Q: What chemical problem does the T9SS type A sorting domain-containing protein from a Clostridiaceae bacterium pose for a binder?

A: The site is mostly β-strand, with backbone groups that need hydrogen-bond partners and greasy side chains lying among charged ones. In what follows, structures and binding effects alike are inferred by computation, not observed.

Q: The sequence of the target, possibly a single domain, is: MIEYKLTRPAIVWFSVHNNIGQPMRRTNQRSLNTGQHNETIPMGGLPVGTYTVYVHVDDMVMSRVLVKR

The starting 92-residue minibinder is: DELEIPDEPELEDLSEDEYDEFAKELHAGDPDVVIVKASREKNMLITEYKYSSGNIFLTIIIKEKDGIRVFMKNLNDPRPDPQIEIFFRKAQ

This is the structural model for those sequences.
């Protein structure tokens, strides 16, 4: 689960890529208001391993390497 | 089925080249992103990025016991508050 707080309205979506860069999961784009939000990315059916999660907030993109065990 | 934060070395132990590569990986979604300034403290990584849109973001990453907290602020925005605060919770 990813917890996040917006200080202004934004379009938010997430994607998950495997260790060779293939997209495995993606959420729908959400138009969200200021406030606290959370996101649970469905990882069911994916192998155990290392994944990169991309967080998109309007035109800003960041990523973090995470592990499914 | 939850994601876990990998066990990583202390950010302060990285060489400048390793630090630059780590910072580039954080912004791999924008191939034209440029690292303007980077600094690190104990459990904190502070990086300033210029995106292809022309926006400049200050990113602060703080390693906490139960996860990683990330703040991002658009430096072109006159408001003092960061645009987003994200917490990546470590699975138990």
């Amino acid at each position: 689960m990813i917890e996040y707080k917006l200080t202004r309205p934004a379009i938010v979506w997430f994607s998950v890529h495997n260790n060779i860069g293939q997209p495995m999961r993606r959420t729908n784009q959400r138009s969200l208001n200021t406030g606290q939000h959370n996101e649970t990315i469905p990882m069911g059916g994916l192998p155990v391993g290392t994944y990169t999660v991309y967080v998109h907030v309007d035109d800003m993109v960041m990523s973090r390497v995470l592990v499914k065990r | 089925d939850e994601l876990e934060i990998p066990d990583e070395p202390e950010l302060e132990d990285l060489s400048e080249d390793e630090y630059d590569e780590f910072a580039k990986e954080l912004h791999a979604g924008d191939p034209d992103v440029v690292i303007v300034k980077a600094s690190r403290e104990k459990n904190m990584l502070i990086t300033e990025y210029k995106y292809s849109s022309g926006n400049i973001f200050l990113t602060i990453i703080i390693k906490e016991k139960d996860g990683i907290r990330v703040f991002m602020k658009n430096l072109n925005d006159p408001r003092p508050d960061p645009q987003i605060e994200i917490f990546f919770r470590k699975a138990q």

How do they meet?

A: The binder's first strand pairs with target V67, and its last with target E3, K5 and T7.

Q: The first candidate is F22→Y, at a binder helix residue that grazes target R64. What happens?

A: Predicted binding is about unchanged, so the parent, the best design so far, stays. The added hydroxyl hydrogen-bonds to R64, but binder F87 stops packing on target E3.

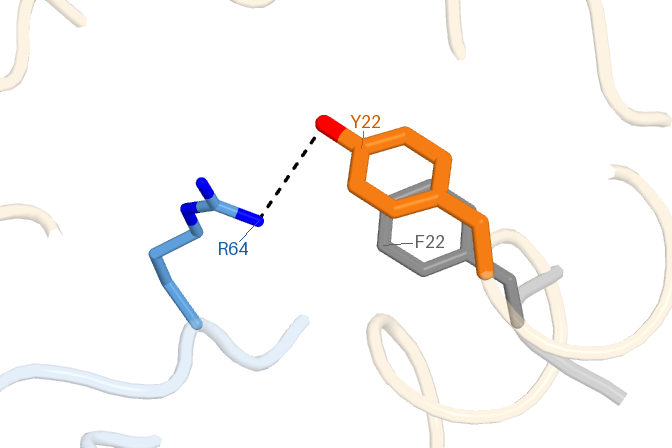
F22→Y beside target R64, with old side chains gray, new ones orange and target residues blue. Dashes in these pictures mark polar contacts in a single prediction; only those that persist from model to model count as bonds in the text.

Q: What about L3→W, E8→Q and F87→N? L3 packs on target M43, L66 and K68, E8 salt-bridges target R64, and F87 pairs with and packs on target E3.

A: They come out level in the prediction and are dropped. W3 packs on target M1, I41 and L66, Q8 loses the salt bridge, and N87 keeps only backbone pairing. Gains and losses may cancel.

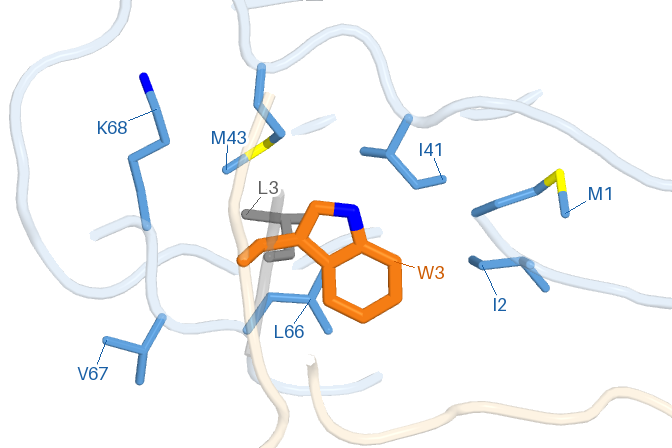
L3→W among target M1, I41, M43, L66 and K68.

Q: And F87→Y alone, at that last-strand contact with target E3?

A: It is about as likely to bind, by the model, and is not kept. Tyrosine preserves both pairing and packing, so its hydroxyl seems to add little.

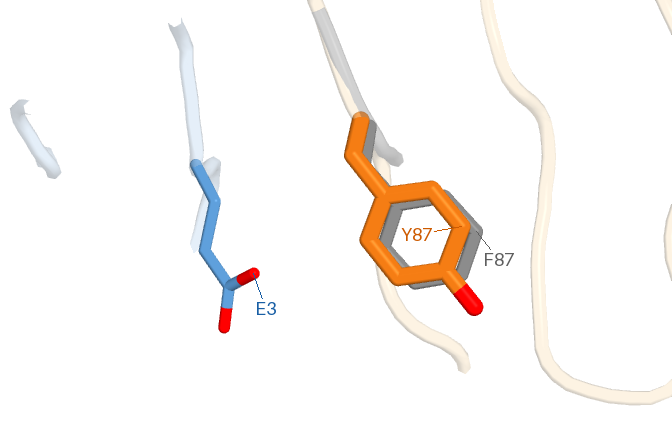
F87→Y beside target E3.

Q: Binder L26, in the helix, hydrogen-bonds to target S63 through its backbone. What does L26→N do?

A: It is predicted to strengthen binding and becomes the parent. Asparagine keeps a backbone bond to S63, and packs on and hydrogen-bonds to target R64, which leucine's side chain cannot bond with. Binder D81 also engages target T7 and R8, so the gain may be partly indirect.

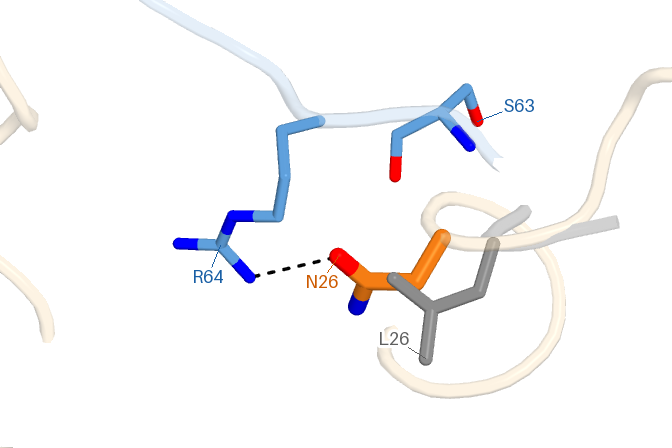
L26→N beside target S63 and R64.

Q: Next are I5→L, A28→E and I84→A. I5 brushes target R64 and L66, A28 contacts target Y54 and S63, and I84 packs on target Y4, L6 and V57.

A: The trio comes out ahead in the prediction and is carried forward. L5 packs on L66, E28 has no steady contact, and A84 retains only V57. Leucine's shape may suit L66, but no edit is isolated.

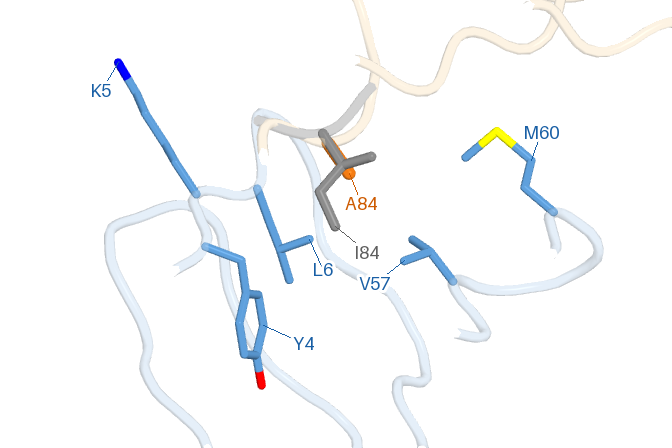
I84→A near target Y4, L6 and V57.

Q: In this parent, N26 only skims target S63, and strand residue F57 packs on target D59 and M60. How do N26→F and F57→Q fare?

A: The candidate is more likely to bind, by the model, and takes over as parent. F26 packs on target W13 and H56 in a shifted pose. Q57 still packs on M60 and hydrogen-bonds to target V61's backbone. Either aromatic packing or a satisfied backbone group could explain the gain.

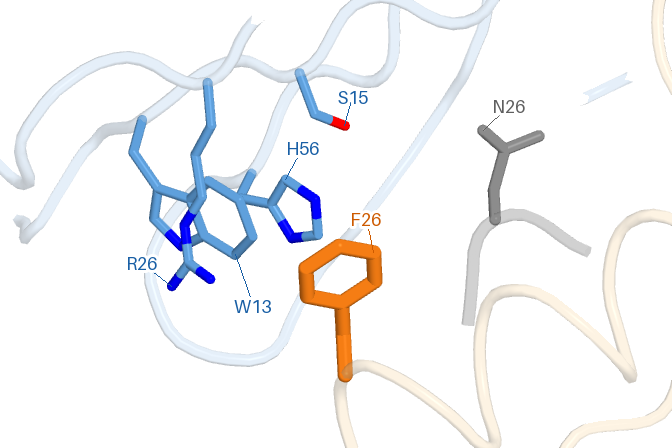
N26→F near target W13 and H56, with the old binder laid onto the new pose.

Q: Consider D13→K, K73→S and Q83→K. Loop residue D13 salt-bridges target R64 and bonds to target V65's backbone. K73 grazes target M60, while Q83 packs on it and pairs with target T7.

A: These are predicted to weaken binding and are discarded. K83 gains a salt bridge to target D58 and S73 changes little, but K13 loses all steady contact. Reversing a charge beside R64 is a plausible cost.

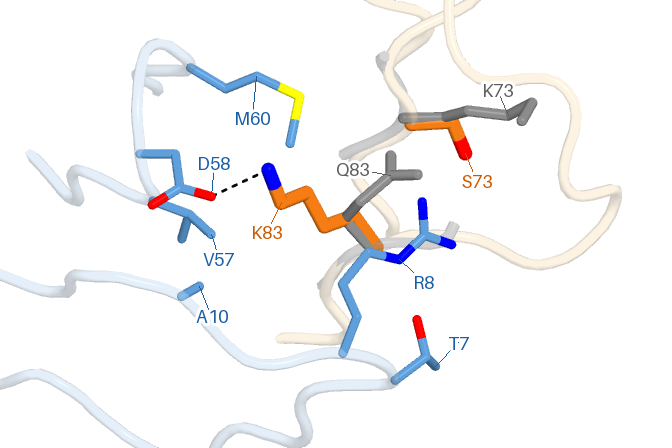
Q83→K and K73→S near target T7, D58 and M60.

Q: What of P6→V, F22→Y and R79→K? P6 lies loosely along target V65 to R69, F22 now packs on target Y54 and V61, and R79 rests against like-charged target R8.

A: Together they come out ahead in the prediction, making a new parent. V6 packs on target V67, Y22 merely brushes target R64, and K79 still faces R8. Valine favors extended backbone and may suit this loop just past the first strand, though the credit is shared.

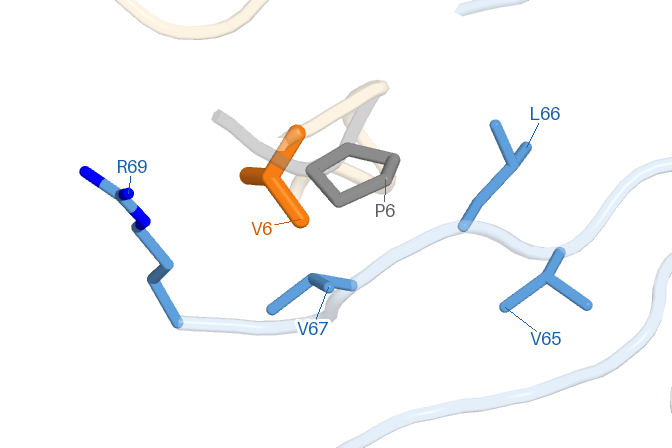
P6→V beside target V65, L66, V67 and R69.

Q: Suppose K73→S and Q83→K come with I68→L, a strand residue grazing target R64. K73 is still near target M60, and Q83 contacts target T7, R8 and M60.

A: Predicted binding hardly moves, and the parent stands. L68 and S73 remain marginal, and K83 again bridges to target D58. This points to D13→K as the earlier liability, although the parents differ.

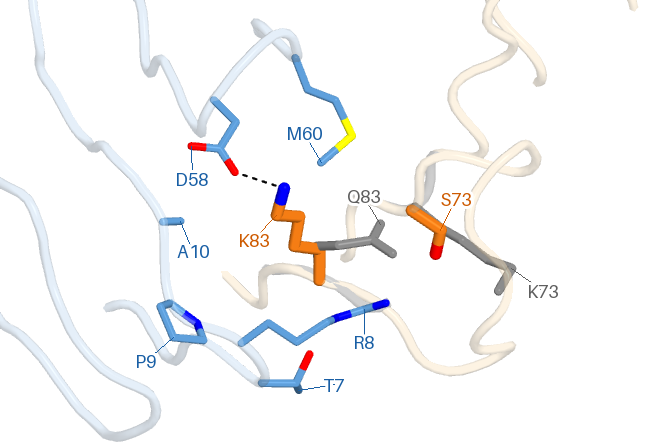
Q83→K and K73→S near target R8, D58 and M60.

Q: How about E8→D and Q57→K, where E8 salt-bridges target R64 and Q57 packs on target M60?

A: That candidate is less likely to bind, by the model, and is set aside. D8 keeps its bridge and K57 adds one to target D59. However, binder Y51 loses its hold on target V61, with binder Y49 taking over the hydrogen bond. That rearrangement may cost more than the bridge returns.

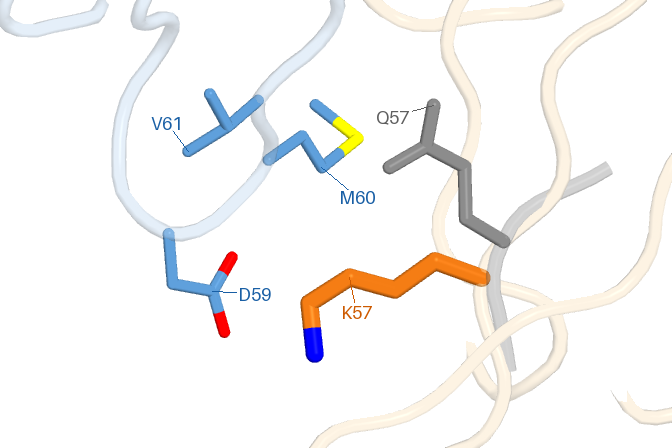
Q57→K beside target D59, M60 and V61.

Q: Now take D1→E, Y22→L and E28→K. D1 packs on target M43 and salt-bridges target K68, Y22 brushes target R64, and E28's backbone bonds to target Y54 and S63.

A: They fall far behind in the prediction and are dropped. E1 loses its grip on both partners, while L22 and K28 keep the old contacts. The lost bridge and added positive charge near a basic patch may both hurt.

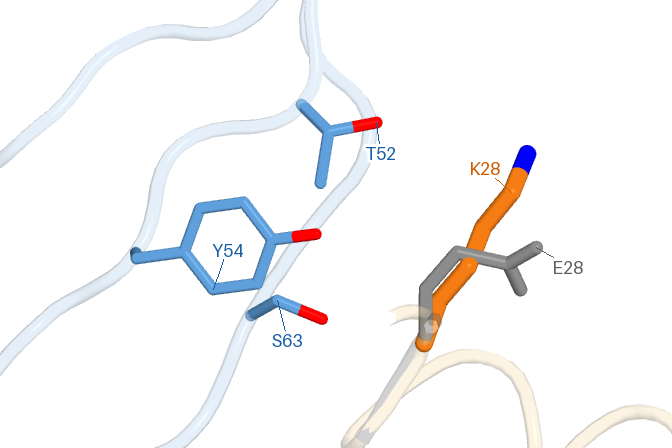
E28→K near target T52, Y54 and S63.

Q: And E4→Q, L5→W and E25→L? E4 pairs with target V67, L5 packs on target R64 and L66, and helix residue E25 bonds to target S63 and salt-bridges R64.

A: This set is predicted to weaken binding greatly, so the parent stays. Q4 adds a hydrogen bond to target R69 and W5 keeps leucine's partners, but L25 loses both bonds. Binder F88 also leaves L66. Removing the acid or crowding the strand could be responsible.

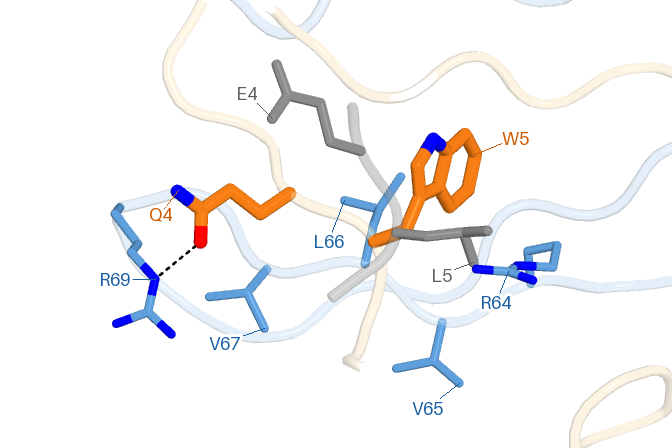
L5→W and E4→Q along target R64 to R69.

Q: What follows from E4→V and V34→K? E4 pairs with target V67, and strand residue V34 has no steady target contact.

A: The pair is more likely to bind, by the model, and becomes the parent. V4 keeps the pairing and packs on target R69, K34 stays clear, and binder E28's side chain now hydrogen-bonds to target Y54. Valine may steady the strand, though an indirect effect of K34 is possible.

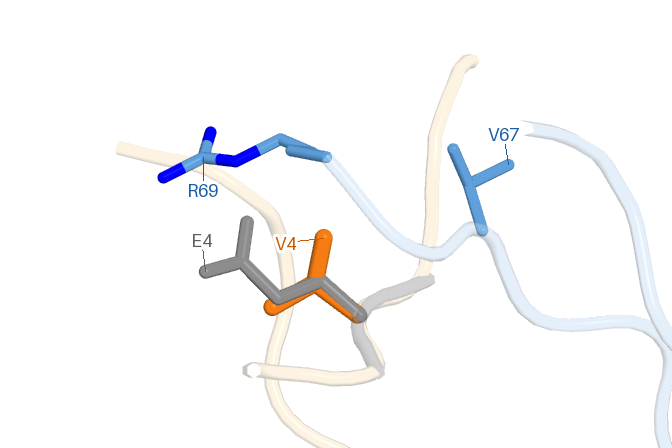
E4→V beside target V67 and R69.

Q: Q83 pairs with target T7 and packs on target R8 and M60. What does Q83→L do?

A: It comes out behind in the prediction and is not kept. Leucine adds packing on target V57 and D58, but side-chain hydrogen bonds vanish from binder E28 to target Y54 and from binder Q57 to target V61. A purely greasy residue may fit poorly between charged R8 and D58.

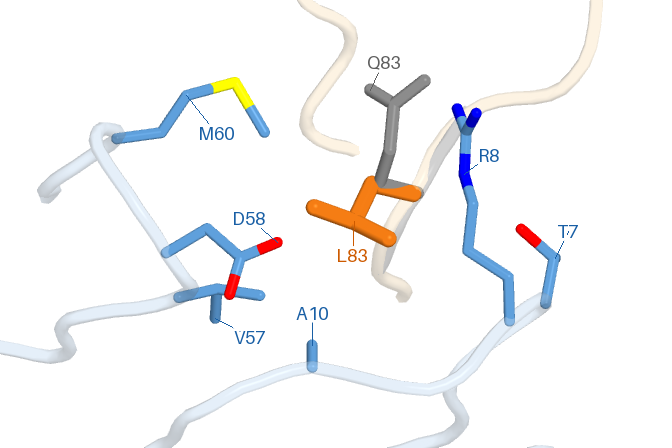
Q83→L among target T7, R8, V57, D58 and M60.

Q: What if that edit comes with V6→P, where V6 packs on target V67?

A: The candidate is far less likely to bind, by the model, and is discarded. P6 still packs on V67, and L83 behaves as before. The steeper drop implicates proline, perhaps through its rigid backbone and missing amide hydrogen.

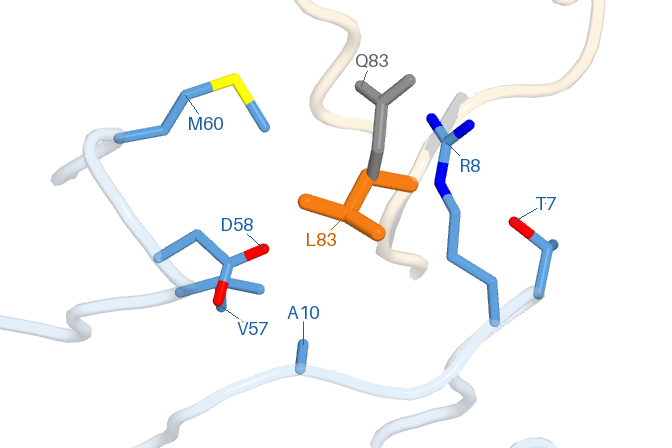
Q83→L near target R8, D58 and M60, in the candidate that also carries V6→P.

Q: Loop residue H27 lightly touches target V61 and S63. What about H27→V?

A: It is predicted to weaken binding and is dropped. V27 only skims S63, and neighboring binder E28 loses its bonds to target Y54 and S63. Histidine may help hold this loop in place.

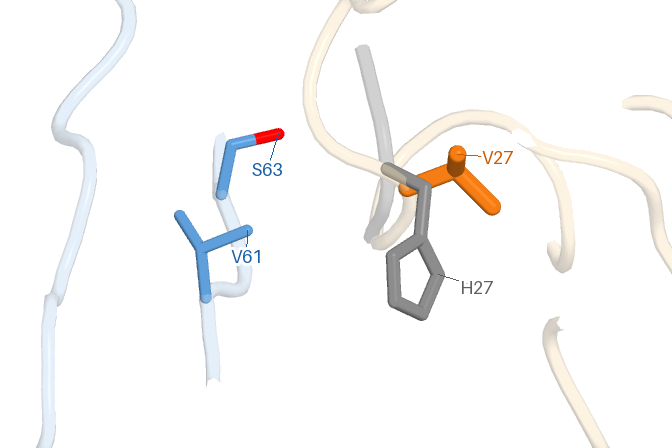
H27→V beside target V61 and S63.

Q: Which design is best overall?

A: The parent made with E4→V and V34→K, which comes out far ahead of the start in the prediction and has a confidently modelled interface. It also carries I5→L, P6→V, F22→Y, L26→F, A28→E, F57→Q, R79→K and I84→A.

Its sequence is: DELVLVDEPELEDLSEDEYDEYAKEFHEGDPDVKIVKASREKNMLITEYKYSSGNIQLTIIIKEKDGIRVFMKNLNDPKPDPQAEIFFRKAQ

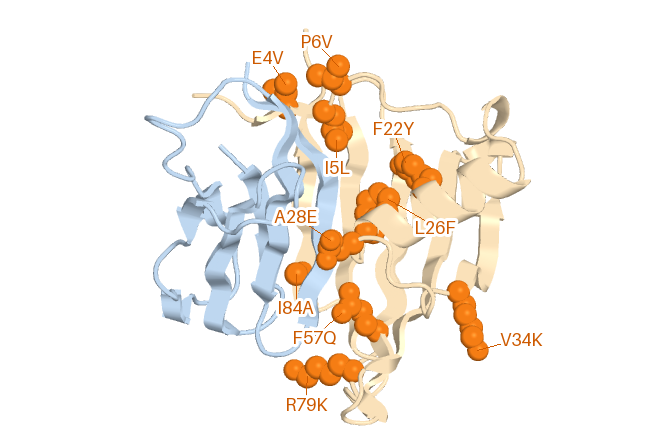
The final complex, with the target pale blue, the binder pale orange and side chains that differ from the start as orange spheres.

Q: So what does this target want from a binder?

A: The predictions favor backbone pairing on two fronts: binder V4 with target V67, and binder Q83, E85 and F87 with target T7, K5 and E3. They favor moderate-sized hydrophobic residues at binder positions 3 to 6, against target L66 and V67. Binder F26, in this model, joins V70, M72 and F88 in covering target M62.

Around that core, the favored design has acids facing the target's basic residues: binder D1 at K68, E8 and E25 at R64, and D77 and D81 at R8. Polar binder Y51 and Q57 satisfy target V61's backbone, and E28 bonds to target Y54.

The predictions disfavor proline at binder position 6, leucine at 83 and valine at 27. Less certainly, since the edits came in groups, they argue against removing the acids at 13 and 25 or counting on a new salt bridge to help.